The target was the type II secretory pathway component PulF from Alphaproteobacteria.

Target sequence: MAQSVYTLLVEVGRKSGDGLPKDATGAALMCYASGVDEAEAVRETVAVLKQADLNPLEVSGYGTLEERLAEGHDIENDERALMDRARDENSVIIAQMTPFYD

Starting nanobody, numbered sequentially along the chain: QVQLVESGGGLVQAGGSLRLSCAASGSIYRIVVMGWYRQAPGKQRELVAAIRRSGYAKYADSVKGRFTISRGNAKNTVYLQMNSLSVEDTAVYYCAAMDLSDAANENAESSYDYWGQGTQVTVSS

Structure prediction before any mutation:
């Protein structure tokens, strides 16, 4: 089956050595991940985040580029470029990381 | 763009219970926190409860032990279960949602990008 690019919203908690700001209680990440299906894209994303010493708690899948376009999502040029890179490199791209604070 | 629609408000006697629902639609893939605010007449709008996608929840001190926030299975719906209601809980309750780009301070009202129209909760004695 052909590879697709999946949009994944990930929440991470705190973990020793995770590189998040000292006062943060966690972070939200937008990831684009190549995969033959969502399950593979999720597994690869979790693996990449763990290798980066992050603590993934929750992954929510929001479909492929094609599915998002069909749903009328407005995909900006910068976002599209990252999605294309994930597909072309058969990889996981962490597009945005935003810390949570209490 | 994200739309939030509240439901479940109404009139309830003191000591009673009520469950509010909020359904999110649109570009929900960037919504990282959903929550409930309330505003009583003549008062400032205040946080009631907020919940992350992971289930991590926060509550105002005034509602702890009585109110429970939860997410639905589809993760685009949140609920507020309100038990042991009193007249001081009378307010318009607003659903609010925080976009990923503004998730810096989930207790700060200004960090919530999307707001529902509000649903009235009236507690009679």
């Amino acid at each position: 089956m052909a590879q697709s690019v999946y949009t994944l919203l990930v929440e991470v908690g705190r973990k020793s050595g995770d590189g998040l700001p000292k006062d943060a209680t966690g972070a939200a990440l937008m990831c684009y991940a190549s995969g033959v299906d969502e399950a593979e894209a999720v597994r690869e994303t979790v693996a990449v985040l763990k290798q980066a010493d992050l603590n993934p708690l929750e992954v929510s899948g929001y479909g492929t580029l094609e599915e998002r376009l069909a749903e009328g999502h407005d995909i900006e040029n910068d976002e599209r470029a990252l999605m294309d890179r994930a597909r072309d490199e058969n990889s996981v791209i962490i597009a945005q990381m935003t810390p949570f604070y209490d | 763009q994200v739309q939030l629609v509240e439901s479940g408000g109404g009139l309830v006697q003191a000591g009673g219970s009520l469950r509010l629902s909020c359904a999110a639609s649109g570009s929900i893939y960037r919504i990282v926190v959903m929550g409930w605010y309330r505003q009583a007449p003549g008062k400032q709008r205040e946080l009631v409860a907020a919940i992350r996608r992971s289930g991590y929840a926060k509550y105002a001190d005034s509602v702890k032990g009585r109110f429970t926030i939860s997410r639905g299975n589809a993760k685009n719906t949140v609920y507020l279960q309100m038990n042991s209601l009193s007249v001081e809980d009378t307010a318009v309750y607003y659903c609010a949602a925080m976009d990923l780009s503004d998730a810096a301070n989930e207790n700060a009202e200004s960090s919530y990008d999307y707001w529902g129209q509000g649903t009235q909760v009236t507690v009679s004695s």

All structures and changes in binding were predicted by a computational model, not measured.

The first candidate carried Leu100→Ala in the binder's CDR3. The leucine had packed against target Leu9, Ala28, Met30 and Gln96, with a backbone hydrogen bond to Thr98. Predicted affinity was lower, and the starting design remained the reference. The mutant could not be placed reliably; alanine was probably too small to cover this largely nonpolar strand surface.

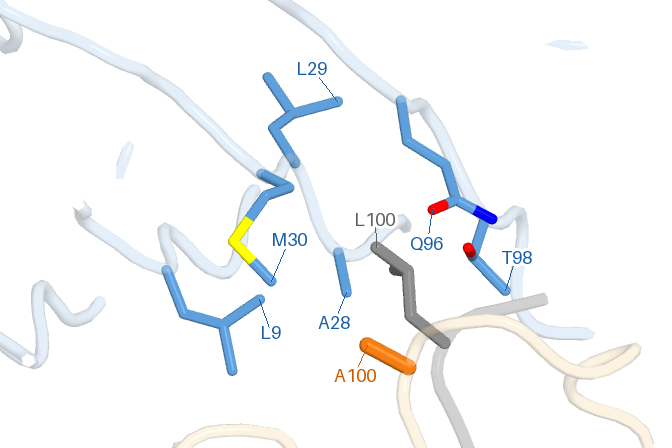
Leu100→Ala near target Leu9, Ala28, Met30 and Gln96, with the old side chain gray, the new one orange and target residues blue. Dashes in these pictures mark polar contacts in a single prediction; some don't hold up in repeat predictions, and the text doesn't count them.

Tyr29→Asp replaced a CDR1 ring that lay against target Met30, Tyr62, Arg68 and His73 and hydrogen-bonded to Arg68. Predicted affinity rose, making this the reference. Aspartate formed a salt bridge with Arg68 and a hydrogen bond to His73, while binder Gln1 and Ser27 gained bonds to target Asp74. Pairing with the helical Arg68 apparently outweighed repulsion from nearby target Glu79.

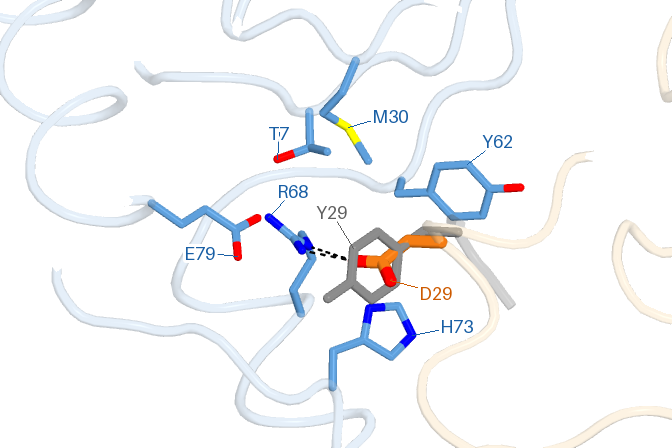
Tyr29→Asp with target Tyr62, Arg68, His73 and Glu79.

Next door, Arg30→Tyr changed a binder residue that now hydrogen-bonded to target Gln96. Predicted affinity was far lower. No dependable binding mode emerged, so a need for arginine's reach or charge could only be inferred.

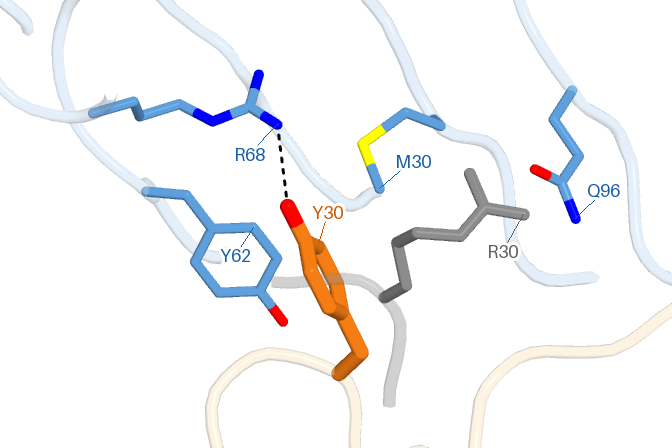
Arg30→Tyr with target Met30, Tyr62, Arg68 and Gln96.

In CDR2, Tyr56→Arg replaced a hydrogen-bond partner of the target's terminal Asp102. Predicted affinity was about the same, and the reference stood. Arginine made a salt bridge to that aspartate, but perhaps added little because binder Lys58 was already available to pair with it.

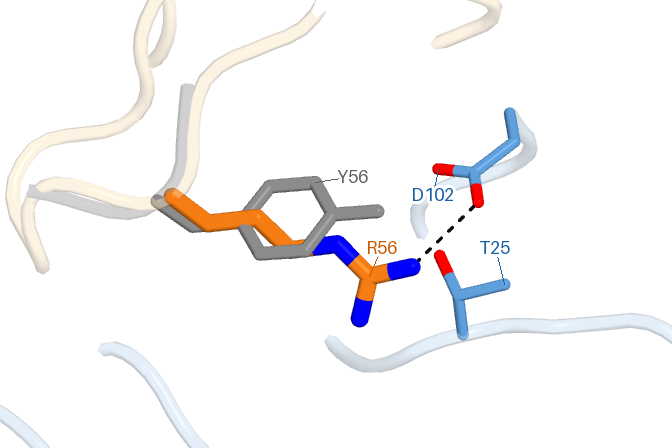
Tyr56→Arg with target Thr25 and Asp102.

Val32→Ile enlarged a CDR1 side chain resting on target Leu9, Ala28 and Phe100. This candidate had higher predicted affinity and became the reference. Isoleucine kept those partners and reached target Thr98, while binder Leu100 regained contact with Leu9. The extra carbon probably filled spare room over the strands.

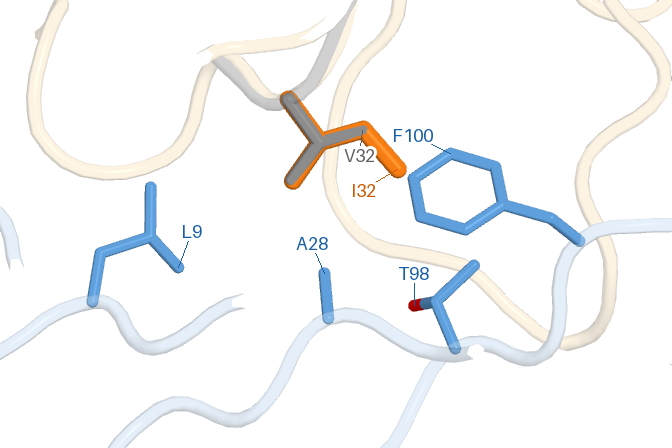
Val32→Ile among target Leu9, Ala28, Thr98 and Phe100.

Gly26→His added a side chain where CDR1 only grazed target Gly72 and His73. Predicted affinity fell. Histidine found no lasting partner, and hydrogen bonds from binder Ser27 to the target's Asp74 backbone and from binder Asp29 to His73 disappeared. Glycine's flexibility may have helped position these neighbours.

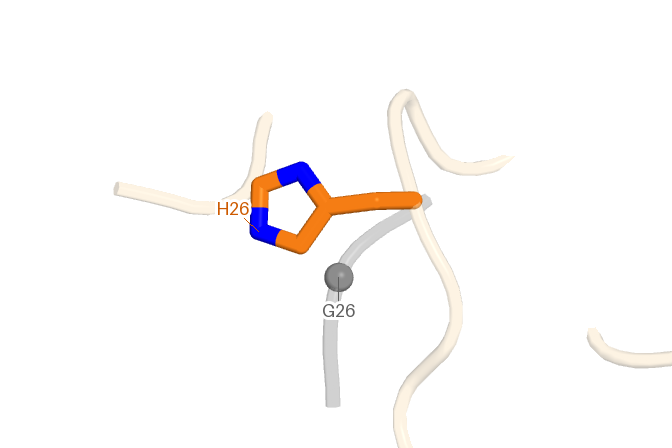
Gly26→His, with the old binder overlaid on the new pose and no target residue close enough to draw.

Ser27→Gln lengthened a CDR1 residue that hydrogen-bonded to both the backbone and side chain of target Asp74. The mutation left predicted affinity essentially unchanged and was not kept. Glutamine leaned on target His73, which binder Asp29 no longer touched, and binder Ser54 met target Leu57. New packing seemingly offset the lost bonds.

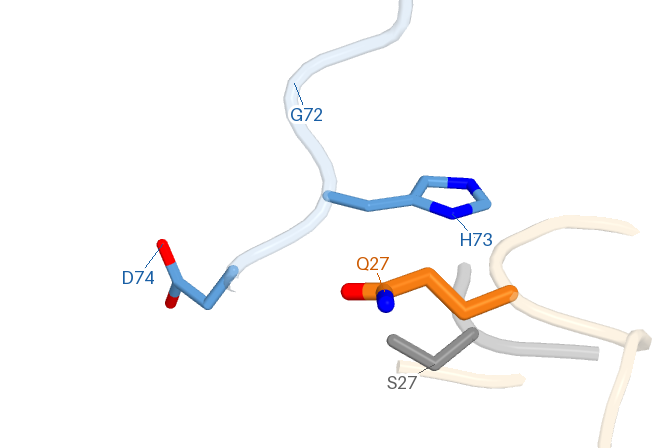
Ser27→Gln beside target Gly72, His73 and Asp74.

Ile32→Asn put an amide at the CDR1 position contacting target Leu9, Ala28, Thr98 and Phe100. Predicted affinity dropped sharply. The complex could not be modelled with confidence, but burying a polar group against mostly nonpolar partners was a plausible cost.

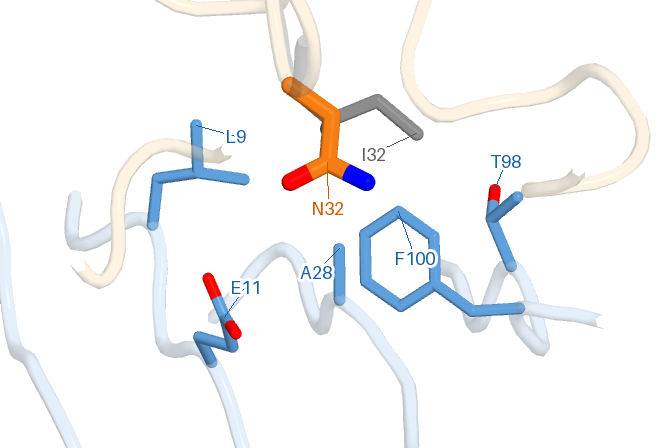
Ile32→Asn overlaid on the earlier pose, with target Leu9, Ala28, Thr98 and Phe100.

Arg52→Tyr exchanged a CDR2 residue that packed against target Glu11 and Phe100, formed salt bridges with Glu11 and Asp102, and hydrogen-bonded to Thr25. The result was much lower predicted affinity. The nanobody adopted a different pose, with the tyrosine against target Gln51, suggesting that arginine's charge had anchored the original arrangement.

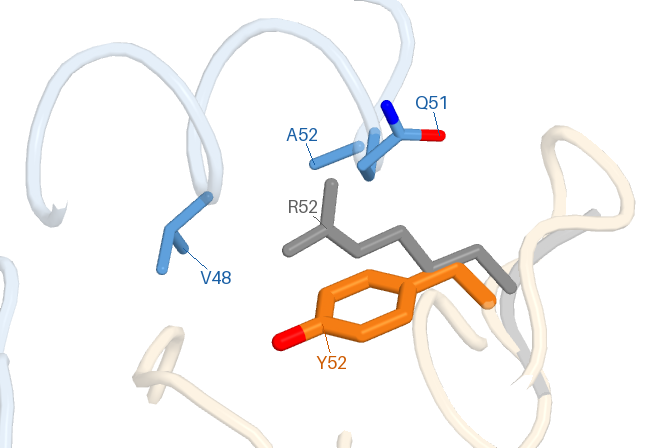
Arg52→Tyr with target Val48, Gln51 and Ala52, the old binder overlaid on the new pose.

Asp29→Tyr returned CDR1 position 29 to its starting residue. The aspartate had touched target Tyr62, hydrogen-bonded to His73 and paired with Arg68. Predicted affinity came out lower. Tyrosine recovered its broader packing, including target Met30, but offered Arg68 a hydrogen bond in place of a salt bridge. Charge again appeared to matter more here than bulk.

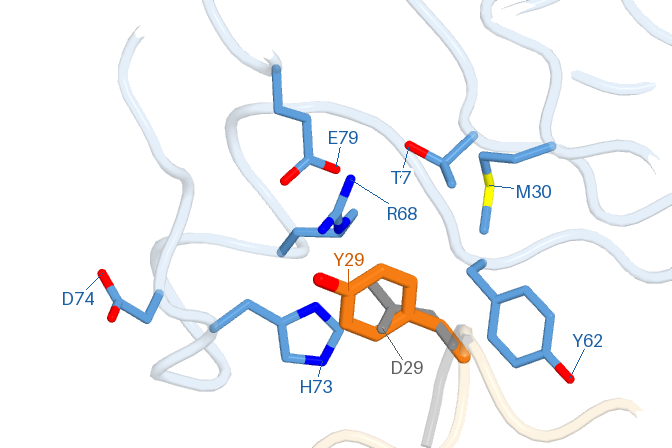
Asp29→Tyr with target Met30, Tyr62, Arg68 and His73.

Arg53→Ile altered a CDR2 residue that lay on target Leu9 and hydrogen-bonded to Tyr62. Predicted affinity was higher, and the mutation joined Asp29 and Ile32 in the reference. Isoleucine packed against target Leu9 and Glu58 with a backbone hydrogen bond to Glu11, while framework Lys75 settled onto target Ser60 and Gly61. A compact hydrophobic residue may have seated better on these strands.

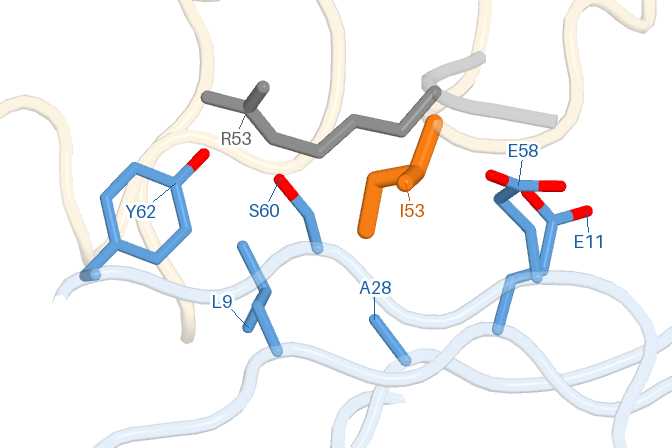
Arg53→Ile with target Leu9, Glu11, Glu58 and Tyr62.

Leu100→Tyr brought an aromatic ring to the CDR3 site covering target Leu9, Ala28, Met30 and Gln96. Predicted affinity fell steeply. Tyrosine retained only Met30 and Gln96, and binder Arg30 lost its bond to Gln96. The longer, polar-tipped ring probably could not fit where leucine had.

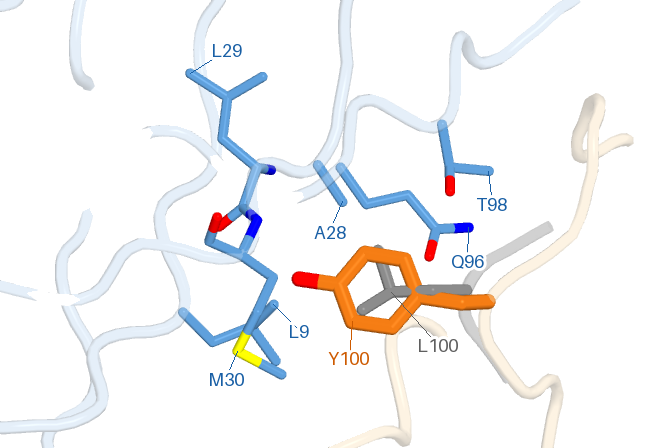
Leu100→Tyr with target Leu9, Ala28, Met30 and Gln96.

Asp102→Lys reversed a charge in the binder's CDR3, at a residue that merely brushed target Pro99. Lower predicted affinity followed. Lysine made only glancing contact with target Thr98, and binder Leu100 slipped off target Leu9. The mutated residue's own contacts did not explain the result.

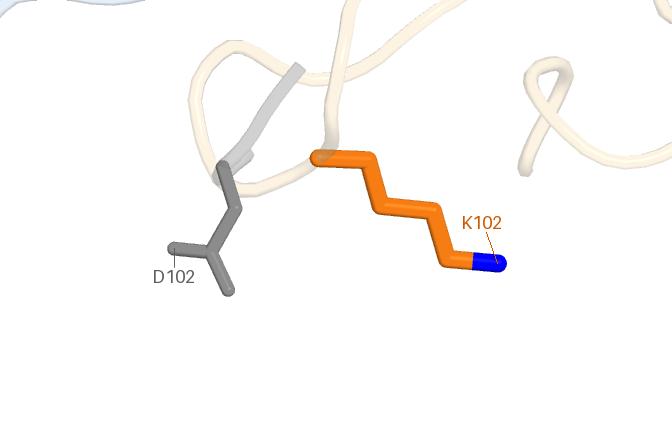
Binder Asp102→Lys, with the old binder overlaid on the new pose and no target residue within drawing range.

Further along CDR3, Glu106→Trp replaced a residue in faint contact with target Phe100 and Tyr101. Predicted affinity declined. Tryptophan gained a backbone hydrogen bond with target Tyr101 and a bond to target Asp102, but binder Gln1 lost its bond to target Asp74 and binder Leu100 left target Gln96. Those losses may have outweighed the local gains.

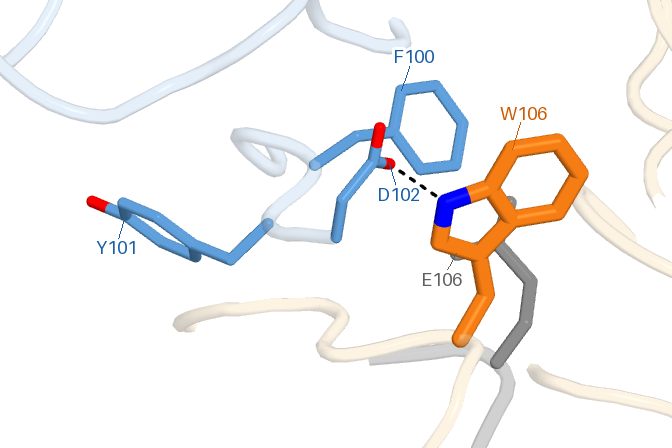
Glu106→Trp beside target Phe100, Tyr101 and Asp102.

Leu100→Gly removed the CDR3 side chain lying on target Leu9, Ala28, Met30 and Gln96. Predicted affinity was far below that of the reference. Glycine made backbone hydrogen bonds to target Gln96 and Thr98 but supplied no packing. Together with alanine and tyrosine, it suggested that this patch needed leucine's size and shape.

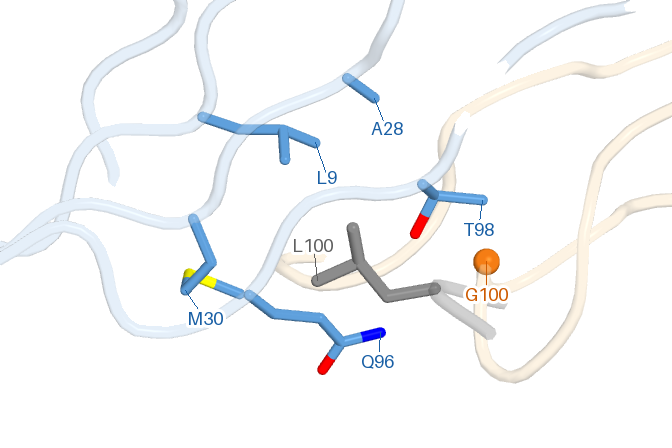
Leu100→Gly with target Leu9, Met30, Gln96 and Thr98.

Val33→Trp enlarged a CDR1 residue that sat against target Phe100. This candidate's predicted affinity was much lower. Tryptophan scarcely met Phe100, and binder Ile32 and Asp29 lost packing against target Thr98 and His73, respectively. The bulky ring likely disturbed the seating of the loop.

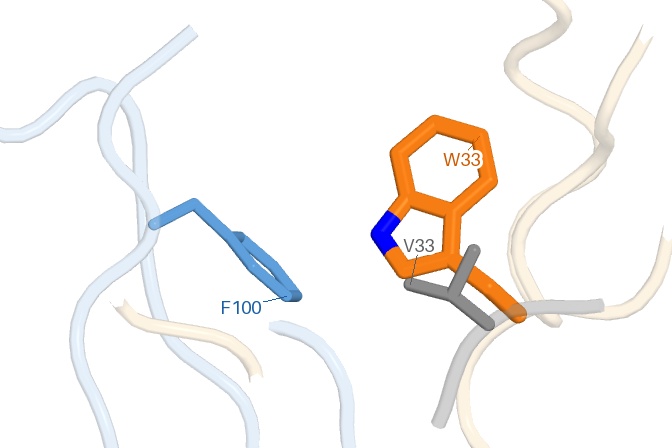
Val33→Trp beside target Phe100.

Ala104→Pro changed a CDR3 residue that touched target Phe100 and made backbone-to-backbone hydrogen bonds with Pro99 and Tyr101. A large drop in predicted affinity resulted. Proline packed against target Thr98 and Phe100, but the backbone pairing vanished, probably because proline lacks an amide hydrogen and restricts the chain's shape.

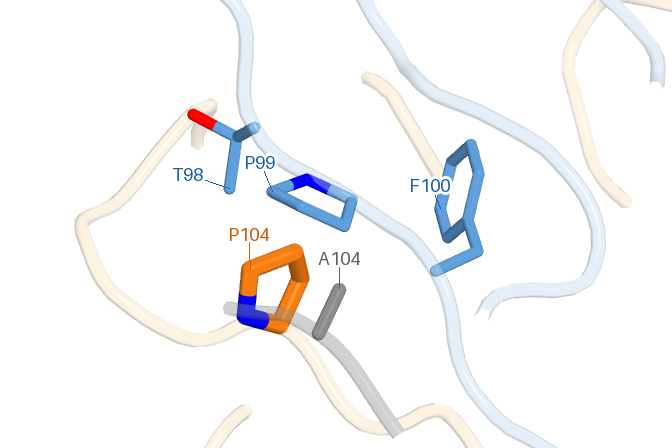
Ala104→Pro with target Thr98, Pro99 and Phe100.

Val33→Lys introduced a positive charge at CDR1's contact with target Phe100. Predicted affinity was far lower. Lysine still touched Phe100 and formed a salt bridge with target Asp102, as did binder Arg52, but binder Lys58 lost its own bridge there. Crowded positive charges may have contributed, and both this and the tryptophan result suggested a site suited to a small side chain.

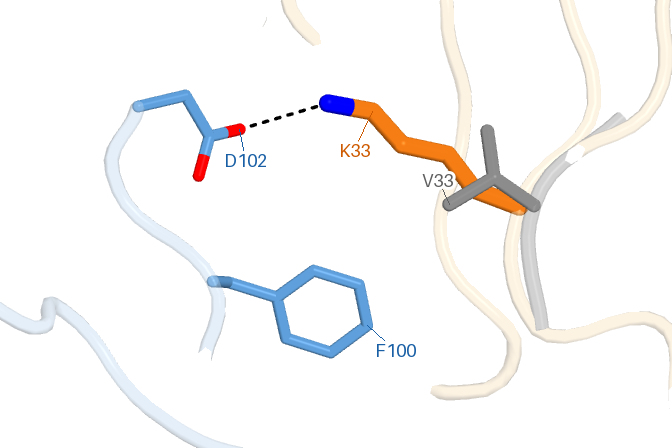
Val33→Lys with target Phe100 and Asp102.

The best design combined Tyr29→Asp, Val32→Ile and Arg53→Ile. Its predicted affinity was far higher than the starting nanobody's, and its interface was modelled with confidence.

Final sequence: QVQLVESGGGLVQAGGSLRLSCAASGSIDRIIVMGWYRQAPGKQRELVAAIRISGYAKYADSVKGRFTISRGNAKNTVYLQMNSLSVEDTAVYYCAAMDLSDAANENAESSYDYWGQGTQVTVSS

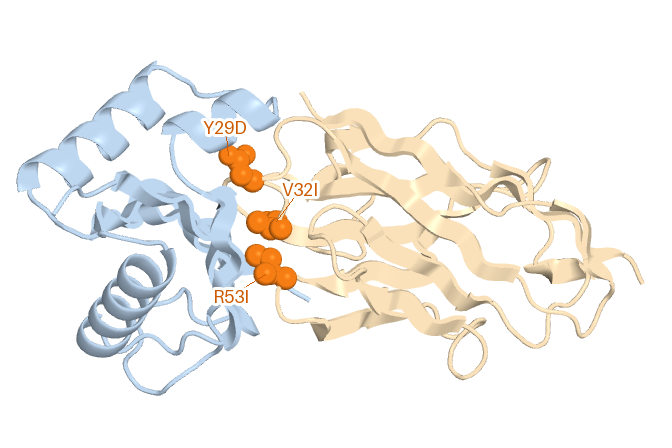
The final complex, with the target pale blue, the binder pale orange and side chains differing from the start as orange spheres.

Overall, the predictions favored aliphatic side chains of matched size over the target's Leu9, Ala28, Met30 and Phe100: isoleucine at binder positions 32 and 53, valine at 33 and leucine at 100. Around this core they favored complementary charges, with binder Asp29 facing target Arg68, binder Arg52 facing target Glu11, and binder Lys58 facing target Asp102. They also favored keeping binder Arg30 for target Gln96, a flexible Gly26 in CDR1, and Ala104 in CDR3 to pair with the backbone of target Pro99 and Tyr101.

The changes to avoid, by the same predictions, were shrinking the leucine at 100, putting aromatic or polar residues at the core positions where they were tried, replacing the arginines at 30 and 52 with tyrosine, and placing proline at 104. An added salt bridge or hydrogen bond was not enough by itself, particularly when established contacts were lost in exchange.